Mutating a nanobody against Pin1

The starting design is a nanobody that rests all three binding loops, CDR1 to CDR3, on helices and loops of a plant Pin1, a peptidyl-prolyl cis-trans isomerase.

Target: MASRDQVKASHILIKHQGSRRKASWKDPEGKIILTTTREAAVEQLKSIREDIVSGKANFEEVATRVSDCSSAKRGGDLGSFGRGQMQKPFEEATYALKVGDISDIVDTDSGVHIIKRTA

Starting nanobody: EVQLVESGGGLVQPGRSLTLSCAASGFSIKYFLMGWYRQAPGKQRELVAAILLGNTAYADSVKGRFTISRDNAKNSIYLQMNSLRPEDTALYYCARVDFPDGDGGGLVWGQGTQVTVSS

Predicted starting complex, target first:
Amino acid sequence: MASRDQVKASHILIKHQGSRRKASWKDPEGKIILTTTREAAVEQLKSIREDIVSGKANFEEVATRVSDCSSAKRGGDLGSFGRGQMQKPFEEATYALKVGDISDIVDTDSGVHIIKRTA
Amino acid sequence: EVQLVESGGGLVQPGRSLTLSCAASGFSIKYFLMGWYRQAPGKQRELVAAILLGNTAYADSVKGRFTISRDNAKNSIYLQMNSLRPEDTALYYCARVDFPDGDGGGLVWGQGTQVTVSS
Repeated sequence: MASRDQVKASHILIKHQGSRRKASWKDPEGKIILTTTREAAVEQLKSIREDIVSGKANFEEVATRVSDCSSAKRGGDLGSFGRGQMQKPFEEATYALKVGDISDIVDTDSGVHIIKRTA
Repeated sequence: EVQLVESGGGLVQPGRSLTLSCAASGFSIKYFLMGWYRQAPGKQRELVAAILLGNTAYADSVKGRFTISRDNAKNSIYLQMNSLRPEDTALYYCARVDFPDGDGGGLVWGQGTQVTVSS
């Protein structure tokens, strides 16, 4: 019974000028992140989401190349988590998804995300 | 297969402008970090400009003079080079930056296009 309330999710994170940490595994000095406005990051993620939902792109392949989270090396996979473990907007969006669904844009202190619930 | 083909180089006088083009084939540039690098005789290849999802970064030596852009429909990136100086003389390479998972950074290169700035 311990994991009944857990979810499994993958995500794509785009960091921007407003992100708490303006560096990532692929941009350790933040050279790209520091020139990325929040508005640009949102528009980029909307375009990514449309391509994935329409079948023009694969979520995990895009995550591997684009995501500013280290989970990019696992196709965006964050594994399983329960309530209280992620930033609140991320948690709420994930629990609201049906398995297989991809969220709208989710804004956290880390940056902007789209989330795919996998379990 | 994956190819990058640069064009637009030439001999120009100081203060003039050039536009370099790079046509990509064998993959869609849309979700890749793309860049322009240059190599002057006897020097190491250096990053000039980079672009990911429309977000850009520049070497300090070209900031304010050069602009990287991309056109996903033409699967191409460009480098607009204004106010050219003799020290900009180099072989310019288009590159796709593959993020490595342990074997060191992979870059897919074009053959280069020569830019020569002299009076």

Numbering is sequential along each chain. CDR1 sits against target D51 and R65, CDR2 reaches from target I32 to Q44 and V66, and CDR3 meets target W25 and K26. All structures and outcomes come from comparing computer predictions, not from measurements. Each candidate mutates the parent, the best nanobody so far.

Q: Binder K30 forms a salt bridge with target D51, Y31 hydrogen-bonds to it, F32 lies against target R65, and L53 contacts target Q44, I48 and V66. What does K30R+Y31M+F32D+L53T do?

A: The modelled interaction gets much weaker, and no reliable pose emerges. Losing two aromatic rings and a leucine probably strips packing from the target's helices.

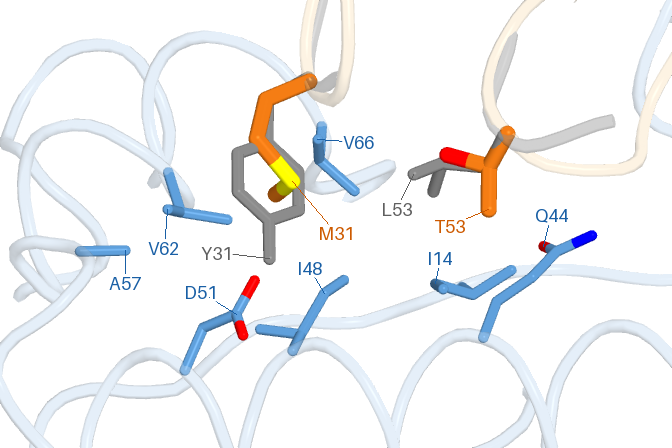
Y31M and L53T on the parent's pose near target Q44, I48 and D51, with old side chains gray, new ones orange and target residues blue. Throughout, dashed lines are the polar contacts of just the one model drawn; only those that persist from model to model count as bonds in the text.

Q: Binder L52 only grazes target K26 and I32. How does L52I fare?

A: The modelled interaction becomes much stronger, and this candidate is the new parent. I52 packs against both residues, suggesting that branching nearer the backbone fills the space better. Binder N55 loses a hydrogen bond to target T36, and binder F99 leaves target K26.

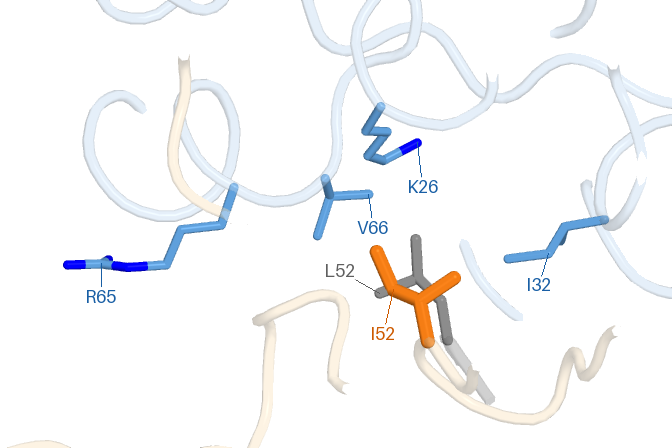
L52I beside target K26 and I32.

Q: Binder F32 touches target R65, I52 touches target K26 and I32, G54 has no steady partner, and N55 hydrogen-bonds to target Q44. What follows from F32D+I52V+G54F+N55G?

A: A far weaker modelled interaction, with no dependable pose. Lost packing and hydrogen bonding could both contribute.

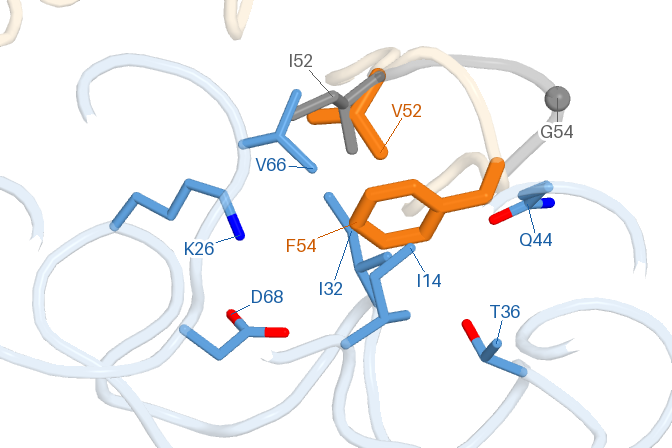
G54F and I52V on the parent's pose near target K26, I32 and Q44.

Q: Binder F99 rests against target W25, S70, A72 and K73. What about F99D?

A: The modelled interaction weakens sharply. D99 merely brushes target K73, although binder P100 and D101 gain contacts with target K26 and K73, respectively. A small carboxylate apparently cannot replace the ring's packing, even beside a lysine.

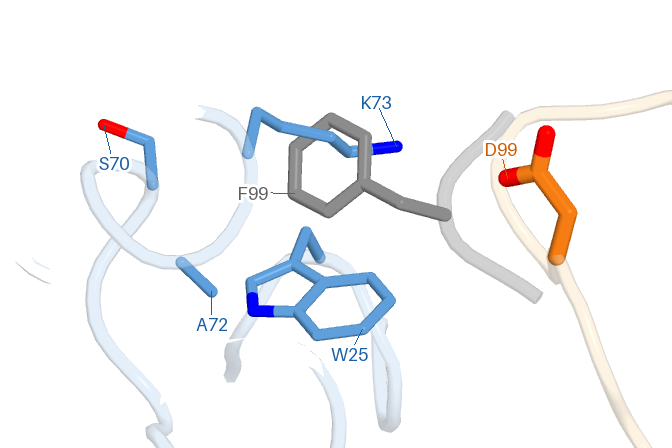
F99D among target W25, S70, A72 and K73.

Q: Binder N55 contacts target T36 and Q44, P100 leans on target W25, and G105 makes no lasting contact. How does N55S+P100D+G105F compare?

A: Its modelled interaction is much weaker. S55 hydrogen-bonds to target T36 and Q44, and F105 reaches target W25 and P28, but D100 loses contact. The cost at position 100 may outweigh those additions.

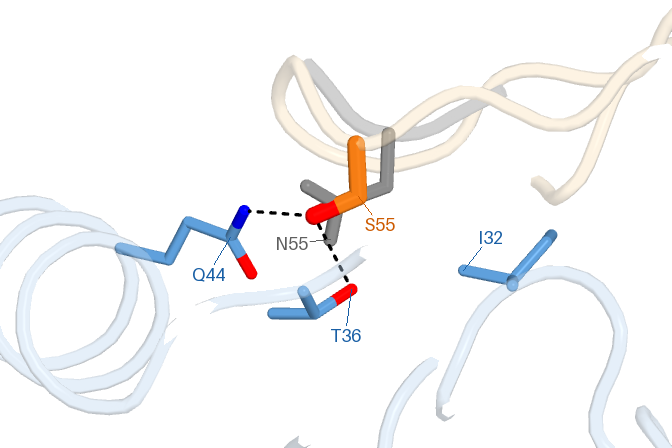
N55S near target I32, T36 and Q44.

Q: Binder T56 makes a backbone hydrogen bond to target T35, and binder A57 lies on target K31 and I32. V97 skims target W25, which F99 packs against. What does T56I+A57L+V97I+F99L bring?

A: The modelled interaction gets far weaker and the placement uncertain. Larger side chains may crowd CDR2, though no mutation is isolated.

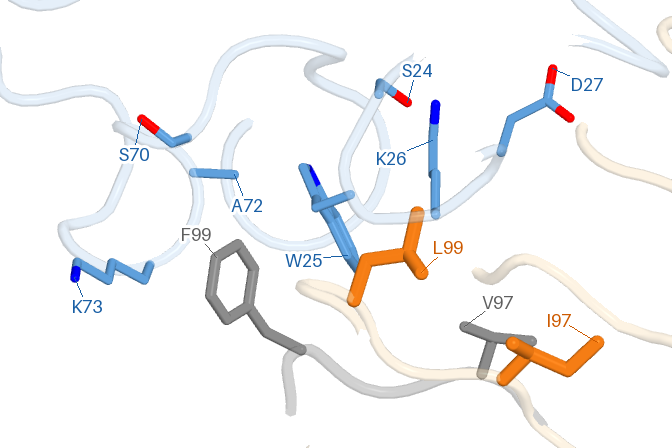
F99L and V97I on the parent's pose near target W25, K26 and K73.

Q: Binder L53 meets target Q44 and V66, and binder A57 meets target K31 and I32. D98 and D101 graze target W25 and K73, respectively. What happens with L53I+A57G+D98M+D101S?

A: The predicted interaction is much weaker. I53 adds target I48 and M98 still grazes target W25, but G57 hardly reaches its partners and S101 has none. The lost alanine methyl may matter.

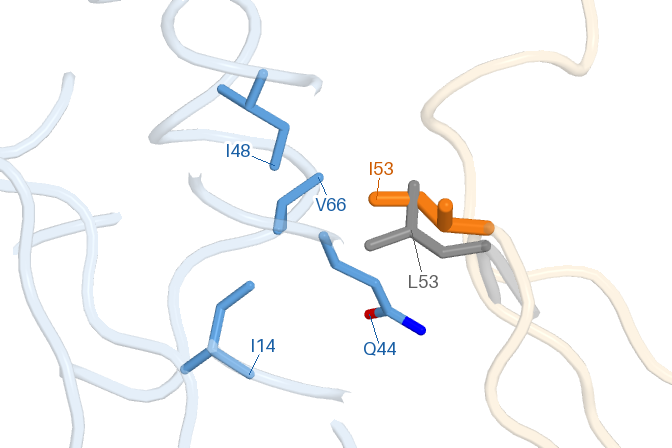
L53I beside target Q44, I48 and V66.

Q: Binder L33 rests on target K26, while F99 and P100 share target W25. How does L33I+F99Q+P100L turn out?

A: The modelled interaction weakens greatly, and the pose shifts. I33 keeps its contact, and Q99 and L100 hydrogen-bond to the backbone of target W25 and K26, but binder I52 loses target K26. The new bonds seemingly do not repay the rearrangement.

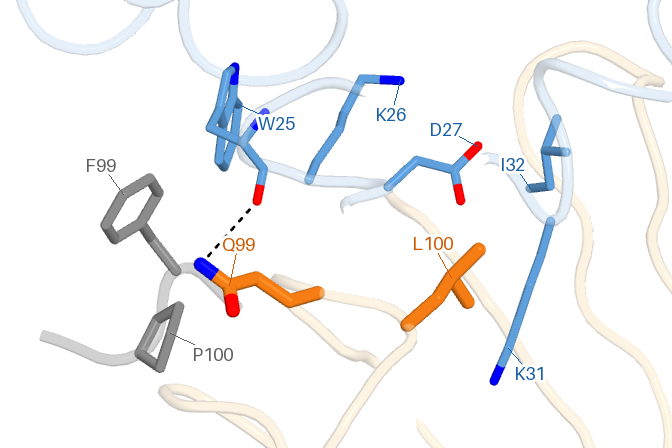
F99Q and P100L near target W25, K26 and I32, with the parent overlaid on the new pose.

Q: Binder Y31 hydrogen-bonds to target D51 and nestles among target I48, A57, V62, R65 and V66. F32 and L33 touch target R65 and K26. What comes of Y31W+F32S+L33V?

A: A much weaker modelled interaction, without a trustworthy pose. Tryptophan is bulkier and lacks tyrosine's hydroxyl, while the other mutations shrink side chains, so any could be responsible.

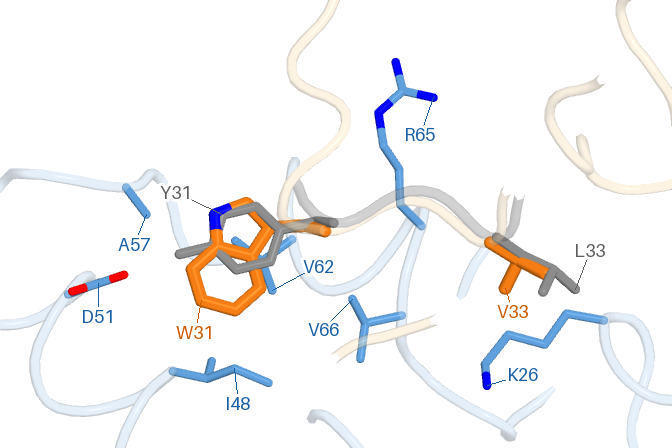
Y31W and L33V near target K26, D51 and V62.

Q: Binder P100 sits against target W25. What does P100D do alone?

A: It makes the modelled interaction far weaker and leaves the pose unresolved. A charge probably suits this spot beside an aromatic ring poorly, and the loop may also change shape.

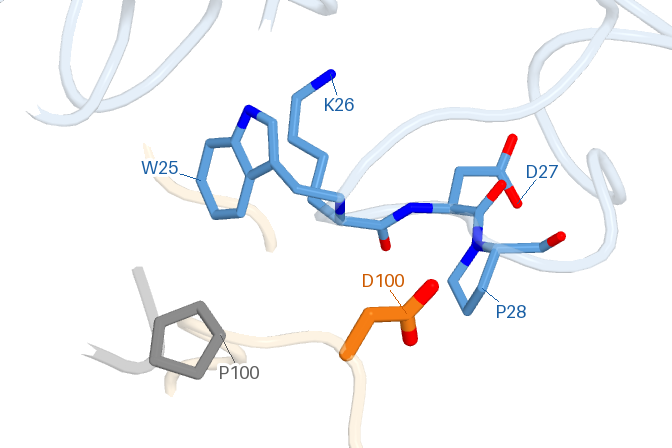
P100D on the parent's pose near target W25 and K26.

Q: Binder G54 lacks a partner, N55 contacts target T36 and Q44, V97 skims target W25 and K26, and P100 rests on that tryptophan. What about G54T+N55S+V97I+P100D?

A: The modelled interaction is much weaker. T54 and S55 hydrogen-bond to target Q44, and S55 also to target T36. However, I97 and D100 make no steady contact, and binder I52 loses target K26. P100D, damaging alone, is the likeliest cause.

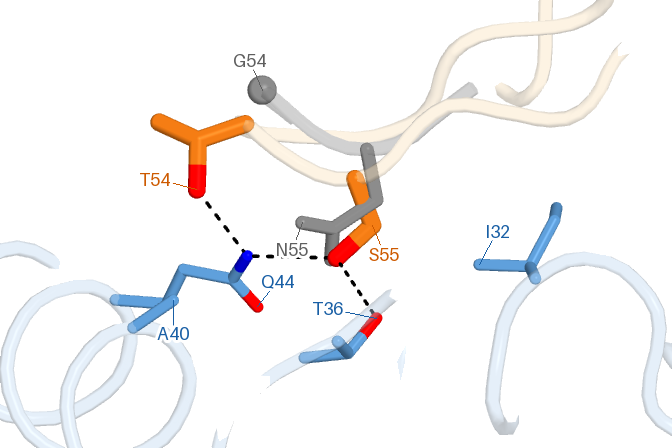
N55S and G54T near target T36, A40 and Q44.

Q: Binder F32 touches target R65, G54 is unengaged, and D98 grazes target W25 where F99 packs. How does F32W+G54K+D98S+F99L fare?

A: The predicted interaction weakens steeply. With no reliable pose, contacts cannot say why.

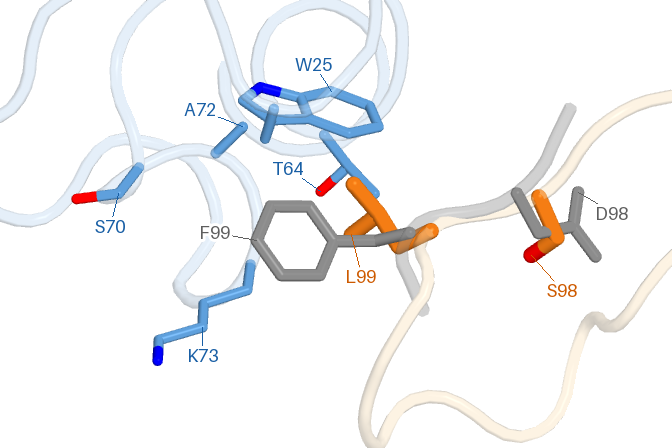
F99L and D98S near target W25, S70 and K73.

Q: Binder L33 meets target K26, while target W25 touches binder F99 and, faintly, D98. What results from L33V+D98I+F99E?

A: The modelled interaction gets much weaker, and no clear pose forms. Glutamate may share aspartate's difficulty at position 99.

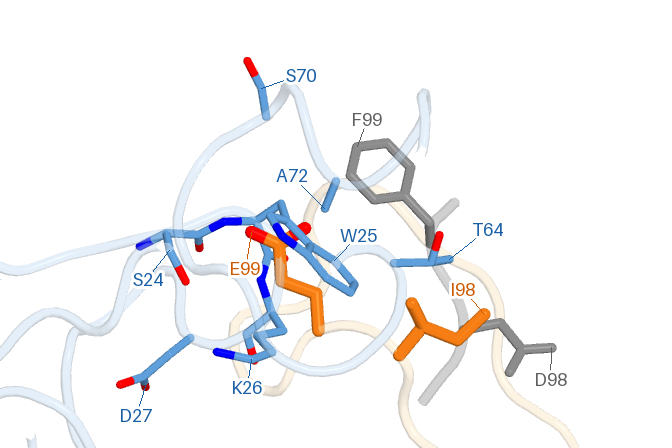
F99E and D98I on the parent's pose near target W25, S70 and A72.

Q: Binder F32 lies along target R65. What is the effect of F32K?

A: A far weaker modelled interaction and an uncertain placement. An aromatic ring can stack against arginine, whereas lysine probably repels it.

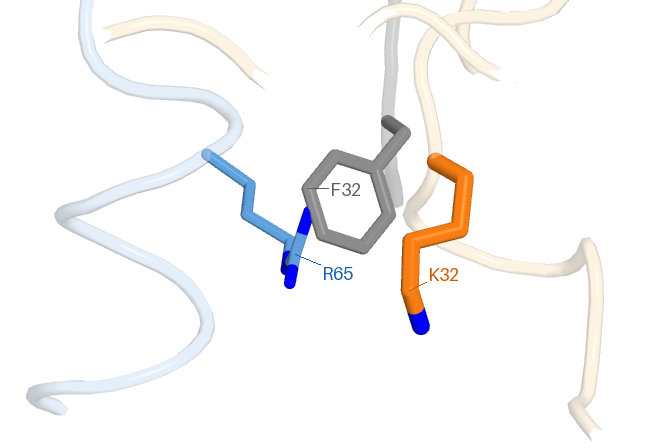
F32K beside target R65.

Q: Binder K30 and Y31 both engage target D51, and F99 spans target W25, S70, A72 and K73. Where does K30R+Y31R+F99V lead?

A: The modelled interaction weakens greatly, with no convincing pose. Arginine at position 31 could pair with target D51 but probably fits the surrounding hydrophobic patch poorly. The other mutations may contribute too.

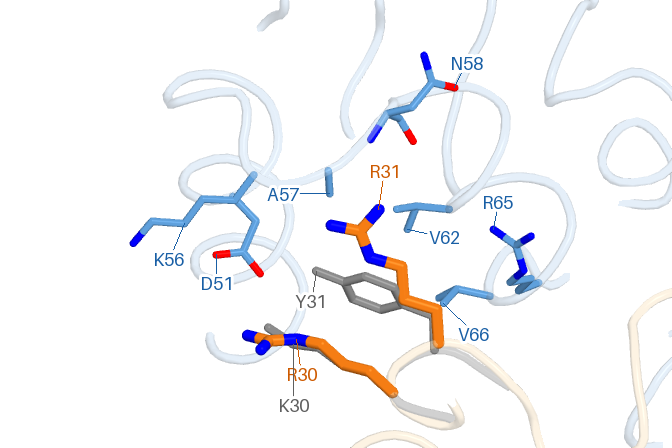
Y31R and K30R on the parent's pose near target D51, V62 and R65.

Q: Binder G54 and G105 have no steady partners, N55 contacts target T36 and Q44, and F99 touches target W25, S70, A72 and K73. What does G54T+N55S+F99P+G105F do?

A: The modelled interaction gets stronger, making this the parent. T54 hydrogen-bonds to target Q44, and S55 to target T36 and Q44. P99 meets target T64, while F105 covers target W25 and K26, perhaps replacing the ring lost from position 99. Three of these mutations previously appeared alongside P100D, which may have masked a benefit.

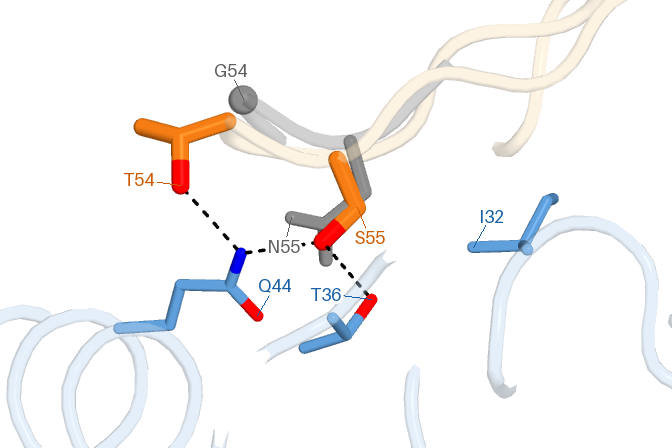
N55S and G54T beside target I32, T36 and Q44.

Q: Binder I52 now touches target K26, I32 and V66, P99 touches target T64, and P100 and F105 share target W25. How does I52V+P99F+P100R+F105G compare?

A: Its modelled interaction is far weaker. F99 finds target D27, K31 and I32, and R100 meets target W25 and K26. Yet V52 keeps only target I32, G105 loses contact, and binder L33 and A57 each lose a partner. Reduced packing around target K26 and I32 is a plausible cause.

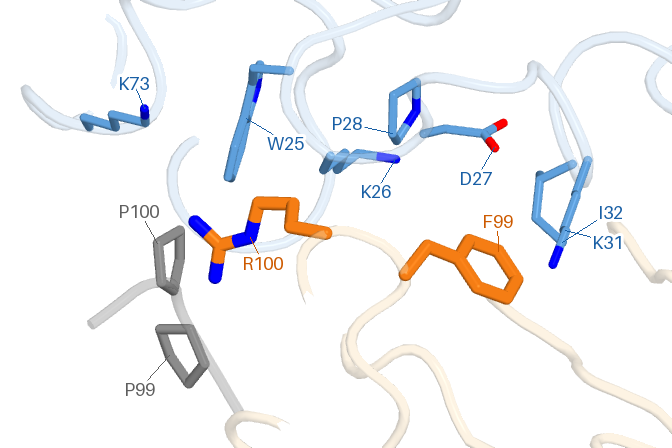
P99F and P100R near target W25, K26 and I32, with the parent overlaid on the new pose.

Q: Binder V97 skims target W25 and K26, P100 rests on target W25, A72 and K73, and G106 has no lasting contact. What happens with V97T+P100V+G106S?

A: The modelled interaction strengthens, and these mutations are kept. T97 only brushes target K26, V100 only brushes target K73, and S106 stays unengaged, so their own contacts explain little. The loop may have resettled: binder P99 trades target T64 for W25, and binder G102 gains a backbone hydrogen bond to target K73.

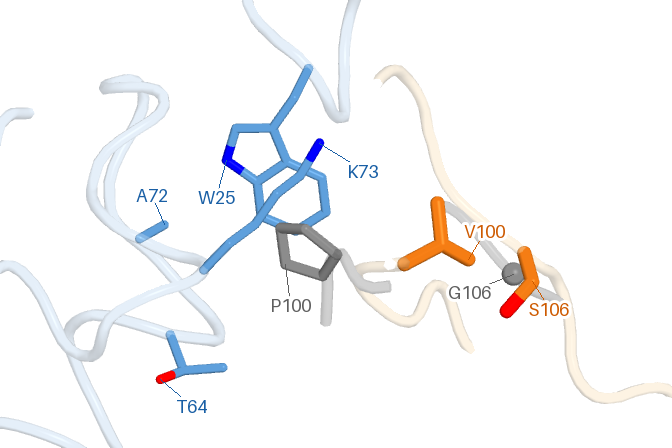
P100V and G106S near target W25, T64 and K73.

That candidate is the best overall, with a confidently modelled interface and a predicted interaction much stronger than the starting design's. It carries L52I+G54T+N55S+V97T+F99P+P100V+G105F+G106S.

Final nanobody: EVQLVESGGGLVQPGRSLTLSCAASGFSIKYFLMGWYRQAPGKQRELVAAIILTSTAYADSVKGRFTISRDNAKNSIYLQMNSLRPEDTALYYCARTDPVDGDGFSLVWGQGTQVTVSS

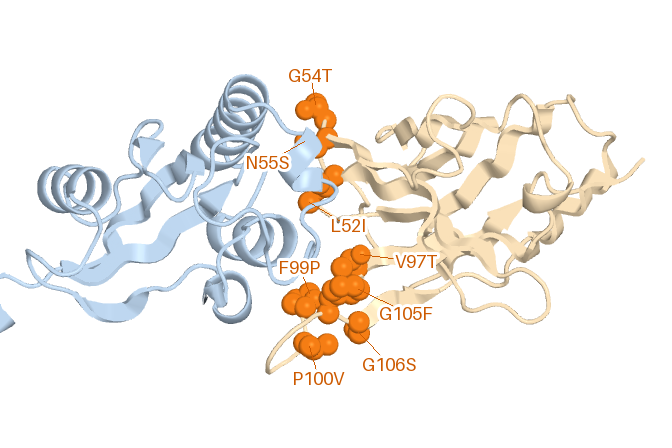
The final complex, with Pin1 pale blue, the nanobody pale orange and side chains that differ from the start as orange spheres.

In CDR1, the predictions favor keeping lysine at 30 for target D51, tyrosine at 31 for that same acid and the neighboring hydrophobic patch, phenylalanine at 32 against target R65, and leucine at 33 against target K26. Of these, only position 32 is tested alone.

In CDR2, they favor isoleucine at 52, the one isolated gain, with leucine at 53 and alanine at 57 completing the packing. Small hydroxyl side chains at 54 and 55 supply hydrogen bonds around target Q44 and T36. In CDR3, they favor nonpolar cover for target W25, from F99 or from P99 together with F105. They argue against aspartate at 99 or 100, lysine facing target R65, and giving up established packing just to add hydrogen bonds.